A small, largely helical protein with many acidic side chains poses an awkward chemical problem. Its carboxylates are comfortable in water, and a partner that covers the greasy patches between them must pay for disturbing that hydration. The target here was such a protein, the carrier domain-containing protein from Pseudoalteromonas rubra, and the binder was a 122-residue nanobody. All structures and binding effects below are computational predictions rather than laboratory measurements.

Target sequence: MKSEIENLPFYRVLCEAIENVQAESLSVFTSLESEDDLHNMSIQRLGLDSVQIFELVGNIEDLFSITLSDAQVFECKTLGELRSLCEENGVC

Starting nanobody: QVQLVESGGGVVQAGGSLRLSCAASGSTFSRRAMAWYRQAPGNVRRLVAAIGHRSGFTNYEDSVRGRFTISRDNAENTVSLQMNSLKPEDTAIYYCNVGVYDPEEGKLYRSWGQGTQVTVSS

Co-folded model of the target and the binder:
Amino acid sequence: MKSEIENLPFYRVLCEAIENVQAESLSVFTSLESEDDLHNMSIQRLGLDSVQIFELVGNIEDLFSITLSDAQVFECKTLGELRSLCEENGVC
Amino acid sequence: QVQLVESGGGVVQAGGSLRLSCAASGSTFSRRAMAWYRQAPGNVRRLVAAIGHRSGFTNYEDSVRGRFTISRDNAENTVSLQMNSLKPEDTAIYYCNVGVYDPEEGKLYRSWGQGTQVTVSS
Repeated sequence: MKSEIENLPFYRVLCEAIENVQAESLSVFTSLESEDDLHNMSIQRLGLDSVQIFELVGNIEDLFSITLSDAQVFECKTLGELRSLCEENGVC
Repeated sequence: QVQLVESGGGVVQAGGSLRLSCAASGSTFSRRAMAWYRQAPGNVRRLVAAIGHRSGFTNYEDSVRGRFTISRDNAENTVSLQMNSLKPEDTAIYYCNVGVYDPEEGKLYRSWGQGTQVTVSS
């Protein structure tokens, strides 16, 4: 894991949220080499069903103290799109 | 402790309808997604429909989209599944579930009801 990724607030929150929902999904991140690799990663690679996605969103909301639209989250295809949605709602 | 009780299952002819209901007790679910899963004999449980806590946004397995409708009543702490145009392939035990946070382990797990049998005859 490259240090540029480890220090992203989005990455730290995402990992904590995934751990709370399905820790096994964290294994997809072992090969990340760049911020672009993270942002281009498909959300579907997390292997979460729709209920787990709802719960992931709730954890992200709690950790960042923000509110996200469920409809907009379900429109996101990549982790980069999810990060952008968080930034639009007050996260750096 | 969360308790989930499903009802409304039964035997119905193909093309018919059933409405499942699930009552939840023991905690508020205003921040928790609720869902219906089903398990056919010899198979794993699979998601059928889910509904979000805040917006009421819904998502469905492709094979039931347009035929099944999930809904929730937060005041009554219930989730329902209206099943129309039933097919023999819909025969299964249907389970409702909700996420429950375990503070000791610091993670979410799914609490399940005991299930209700739906049998669709041809």

Residues are numbered sequentially along each chain, not by an antibody scheme. Substitutions always refer to the binder, and each trial was made on and compared with the template, the best design up to that point.

In trial 1, the predicted outcome of S55R, in CDR2, was a loss of engagement. Neither the starting design nor the variant settled into a reliable pose, so no contact could explain the difference. The starting design remained the template.

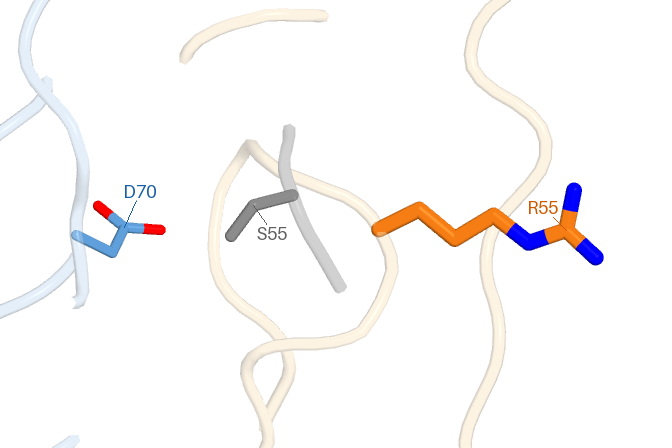
S55R near target D70, with the old side chain gray, the new one orange and target residues blue. These views use one predicted model apiece and draw its polar contacts as dashes; a bond that most other predictions lack is treated as absent in the text.

Carrying S30R+R31P in CDR1, the binder of trial 2 formed a stronger predicted interaction and became the template. It now had a defined pose, although neither new residue consistently touched the target. Proline restricts the backbone and may have shaped the loop, but the two substitutions were not separated.

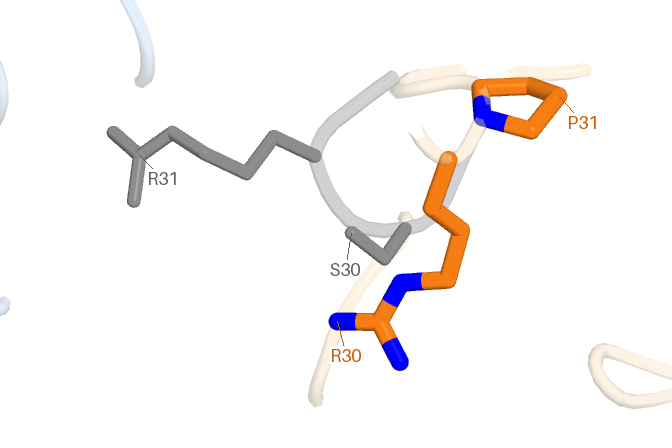
S30R+R31P, with the old binder laid onto the new pose and no target residue close enough to draw.

With R54H+S55N in CDR2 (trial 3), the complex was predicted to form about as readily, and the template stayed. Binder R54 had made a salt bridge with target E61, which histidine replaced with a hydrogen bond and packing. Binder S55 had hydrogen-bonded to target D70, whereas asparagine only grazed that loop region. A new hydrogen bond from binder H53 to E61 may have helped compensate.

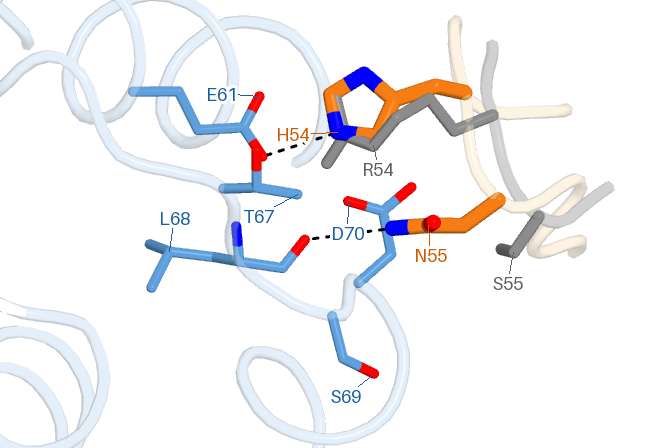
R54H+S55N beside target E61, T67, L68, S69 and D70.

In trial 4, the A33F+F57L+K107R variant's predicted engagement faded sharply, and it was dropped. No dependable pose remained. In the template, CDR1's A33 lay against target F54 and E55, and CDR2's F57 against target F54, D70, A71 and F74, while CDR3's K107 only brushed target N20. Crowding at position 33 was plausible, but any of the three could have contributed.

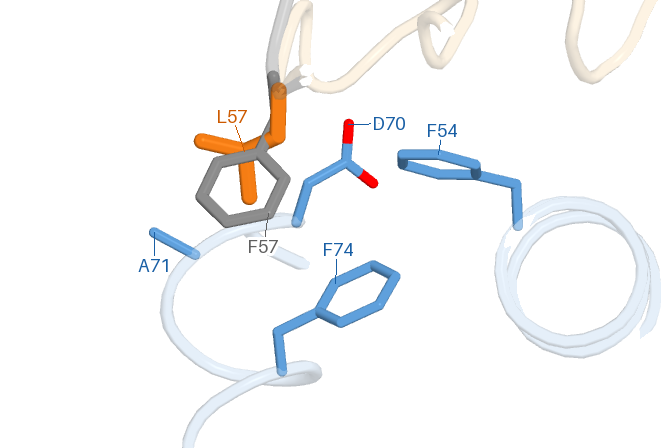
F57L with target F54, D70, A71 and F74, the variant laid onto the template's pose.

Trial 5, R32D+F57L+G106R, registered as about level in predicted affinity and was not kept. CDR1's R32 had packed on target E55 and G58, hydrogen-bonded to target N59 and the G58 backbone, and formed a salt bridge with target D62. Aspartate kept the N59 bond but put like charges together at D62. Possible compensation came from new salt bridges, CDR3's R106 to target E16 and binder R54 to D62. Leucine at 57 retained most of the phenylalanine's contacts, making it a less likely sole cause of trial 4's result.

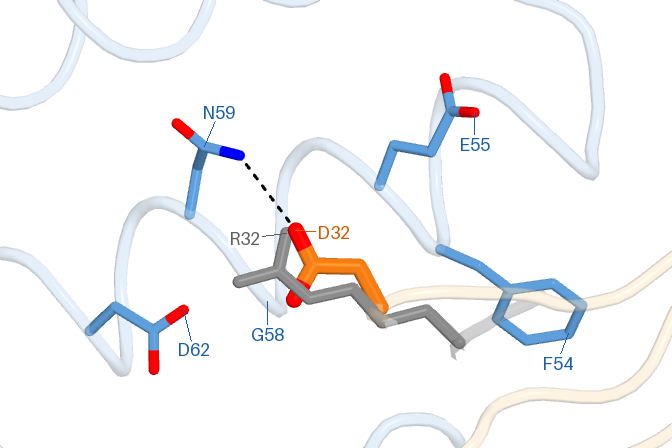
R32D among target F54, E55, G58, N59 and D62.

The R32D+G52E variant of trial 6 showed far poorer predicted binding and was discarded. Its pose could not be defined. CDR2's G52 had lain just within reach of target F54 and D70, so glutamate there probably faced another carboxylate. R32D had been tolerated in different company, which cast suspicion on G52E or on the two added negative charges together.

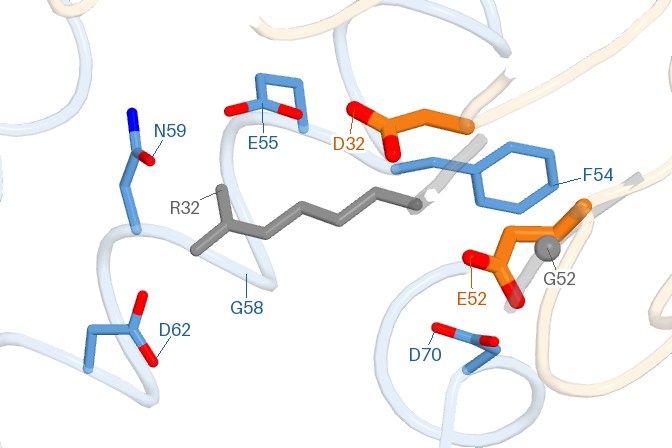
R32D+G52E with target F54, E55, G58, N59, D62 and D70.

For R32I alone (trial 7), the computed outcome was a loss, leaving the template unchanged. The pose became uncertain. Isoleucine can make neither the salt bridge to target D62 nor the hydrogen bond to target N59 that even aspartate had preserved, suggesting that this position needed polarity.

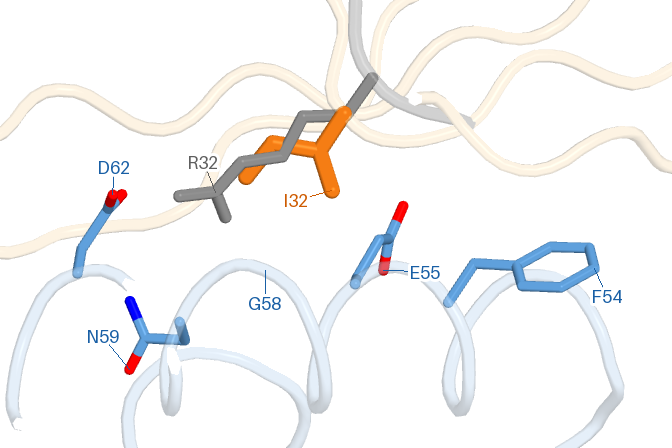
R32I near target F54, E55, G58, N59 and D62.

With R32L+S55R+K107R, trial 8 gave a much weaker predicted interaction and was set aside. Again there was no reliable pose. Leucine removed the polar group at 32, and arginine replaced the serine that bonded to target D70. Both echoed earlier losses, though their shares, and that of K107R, could not be separated.

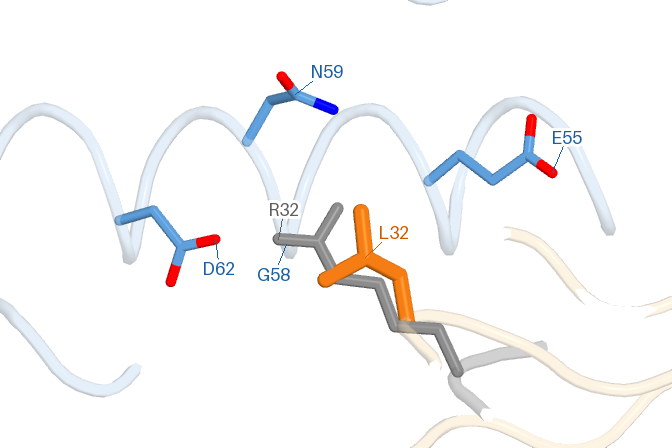
R32L near target E55, G58, N59 and D62.

After G52R (trial 9), the complex was expected to form far more readily, and this design became the template. Where glycine had offered almost nothing, arginine packed on target F54, V57 and D70 and formed salt bridges with both E61 and D70. Its long aliphatic stem and charged tip apparently suited a greasy patch flanked by acids, consistent with the suspicion about glutamate here. Binder R110 also gained a hydrogen bond to the target V21 backbone, while R32 lost its bond to target G58.

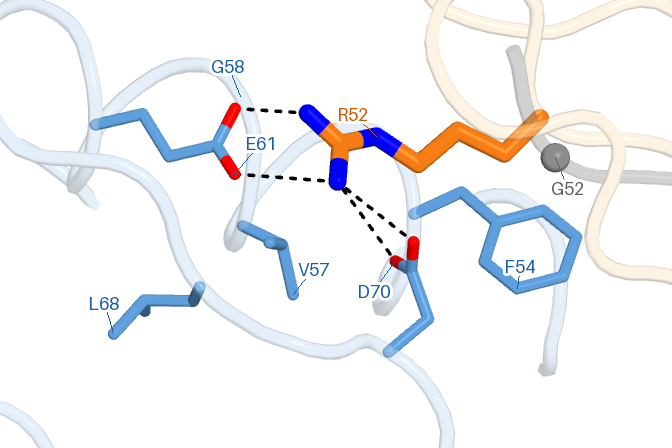
G52R among target F54, V57, G58, E61, L68 and D70.

In trial 10, N97D+Y101A+R110I in CDR3 greatly reduced predicted engagement and was not carried forward. Isoleucine gave up R110's salt bridge with target E55 and its hydrogen bond to the V21 backbone. Positions 97 and 101 had made only glancing contacts, so R110I was the likeliest contributor, though it was not tested alone. Framework L47 also lost its packing on target D49 and V51.

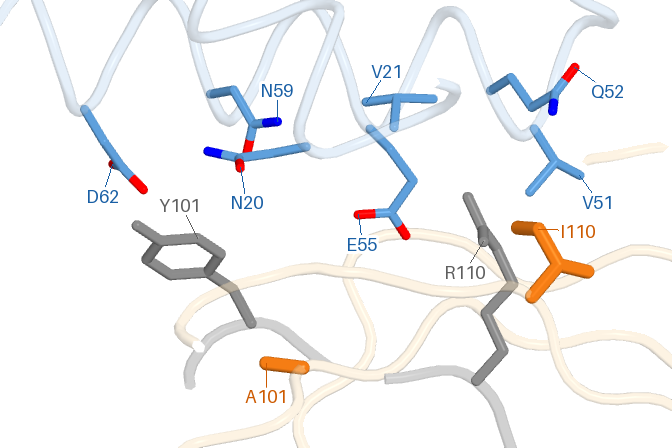
Y101A+R110I with target N20, V21, V51, Q52, E55, N59 and D62.

Trial 11, L108E+R110N, lowered the computed affinity, and the template held. CDR3's L108 had packed on target E55, and glutamate now brought a like charge close to it. Asparagine at 110 made neither of arginine's polar bonds. Together they seemed to replace attraction to E55 with repulsion.

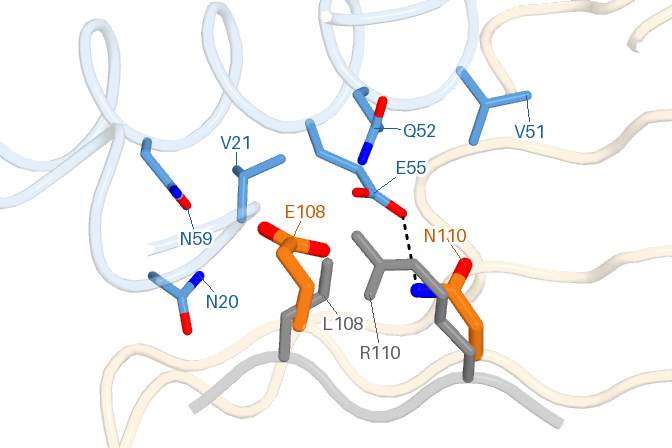
L108E+R110N with target N20, V21, V51, Q52, E55 and N59.

The G99S variant of trial 12 showed better predicted binding and became the template. This CDR3 glycine had scarcely reached target E55, whereas serine packed against it and made a hydrogen bond. A small hydroxyl probably supplied a partner for the carboxylate without demanding much room. Binder L108 also picked up packing on target N20.

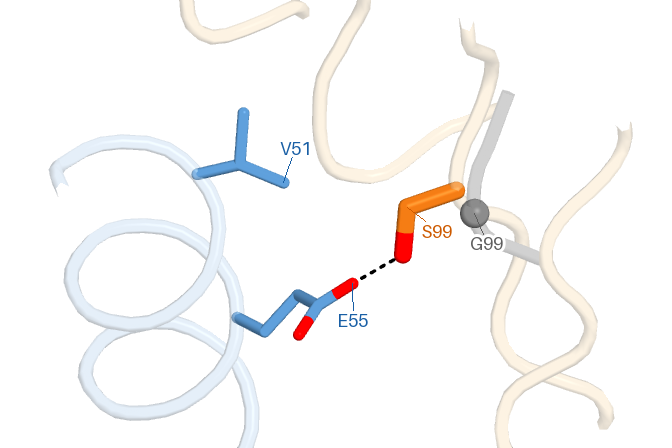
G99S beside target V51 and E55.

In trial 13, the outcome of R32I on this newer template was a large predicted loss, and arginine stayed. This time a pose survived, but isoleucine merely rested against target D62, without the salt bridge or the hydrogen bonds to target G58 and N59. The gains at 52 and 99 had evidently not made these polar contacts dispensable.

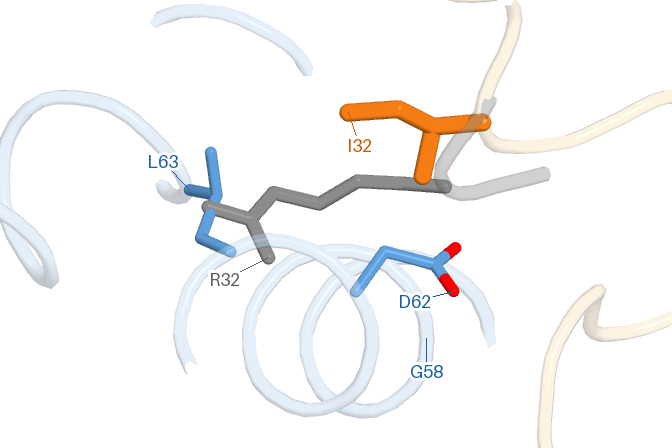
R32I with target G58, D62 and L63, the old binder laid onto the new pose.

Carrying A33L, the binder of trial 14 had a far weaker predicted interaction and was rejected. Alanine had fitted against target F54, and with leucine no convincing pose was found. Taken with A33F in trial 4, this suggested a space too tight for a large side chain, even a hydrophobic one.

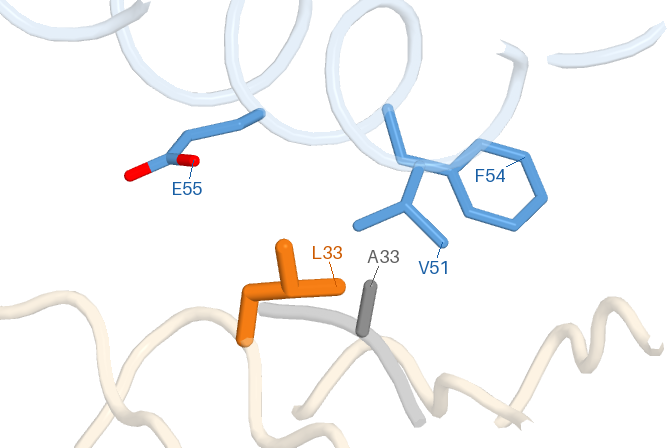
A33L near target V51, F54 and E55.

With Y101F (trial 15), the complex was predicted to form about as readily as before, so tyrosine was retained. Both rings only skimmed target N20 and N59, and the tyrosine hydroxyl appeared to contribute little.

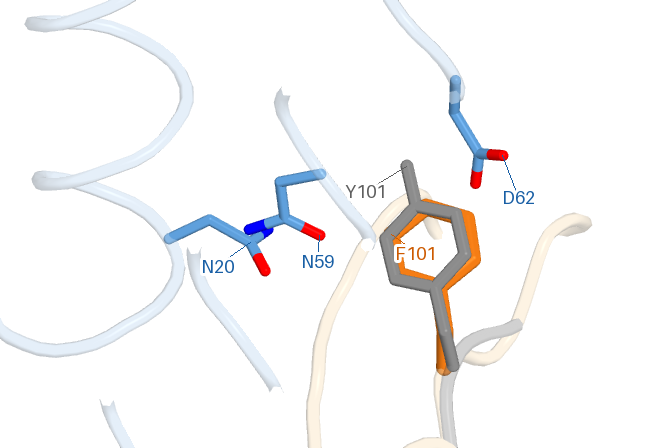
Y101F near target N20, N59 and D62.

In trial 16, the G106R variant's predicted engagement remained about steady, and the template was unchanged. Arginine gained a salt bridge with target E16 but lost glycine's backbone hydrogen bond to target N20. The exchange may simply have cancelled out, a reminder that a new salt bridge need not bring a net gain.

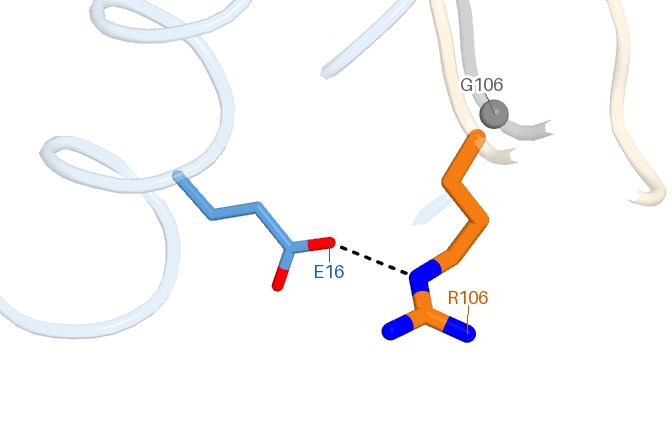
G106R with target E16.

Trial 17, N97F+V100Y+G106R in CDR3, raised the predicted affinity and became the template. Phenylalanine packed on target V51, which asparagine had hardly reached, and R106 again paired with target E16. Position 100 made no lasting contact with either side chain. Elsewhere, binder R30 gained a salt bridge with target D62, while binder A33 and framework Y37 lost contacts. Since G106R alone had been neutral, hydrophobic packing by F97 was an attractive explanation, but an indirect effect of Y100 or of the combination remained possible.

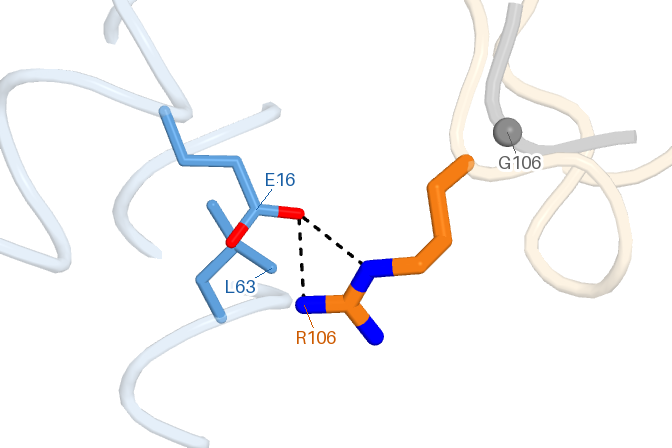
G106R with target E16 and L63.

That design was the best overall, with a confidently modelled interface and far better predicted binding than the start. It carried S30R+R31P+G52R+N97F+G99S+V100Y+G106R.

Final nanobody: QVQLVESGGGVVQAGGSLRLSCAASGSTFRPRAMAWYRQAPGNVRRLVAAIRHRSGFTNYEDSVRGRFTISRDNAENTVSLQMNSLKPEDTAIYYCFVSYYDPEERKLYRSWGQGTQVTVSS

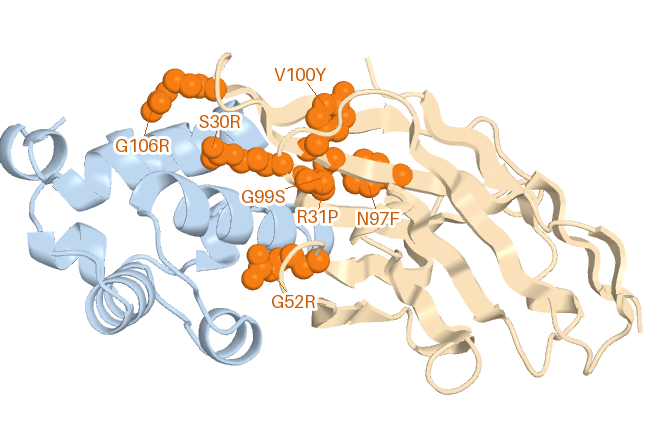
The final complex, with the target pale blue, the binder pale orange and side chains that differ from the start as orange spheres.

The predictions favored a binder that covered the target's hydrophobic patches while giving the surrounding acids polar partners. The clearest preferences were arginine at binder position 52, spanning target E61 and D70 beside F54, arginine at 32, engaging target N59 and D62, and a small hydroxyl at 99 for target E55. Arginine at 110, also facing E55, was supported only by combined substitutions. Binder F57 covered target F54 and F74, framework L47 and F97 covered target V51, and L108 lay on target N20, V21 and E55. Positions 54, 55, 101 and 106 tolerated some change. The predictions argued against bulk at 33, purely hydrophobic side chains at 32, removing R110 and, less directly, arginine at 55 or acidic side chains at 52 and 108. Positive charge was favored where it could reach a carboxylate without costing an existing contact.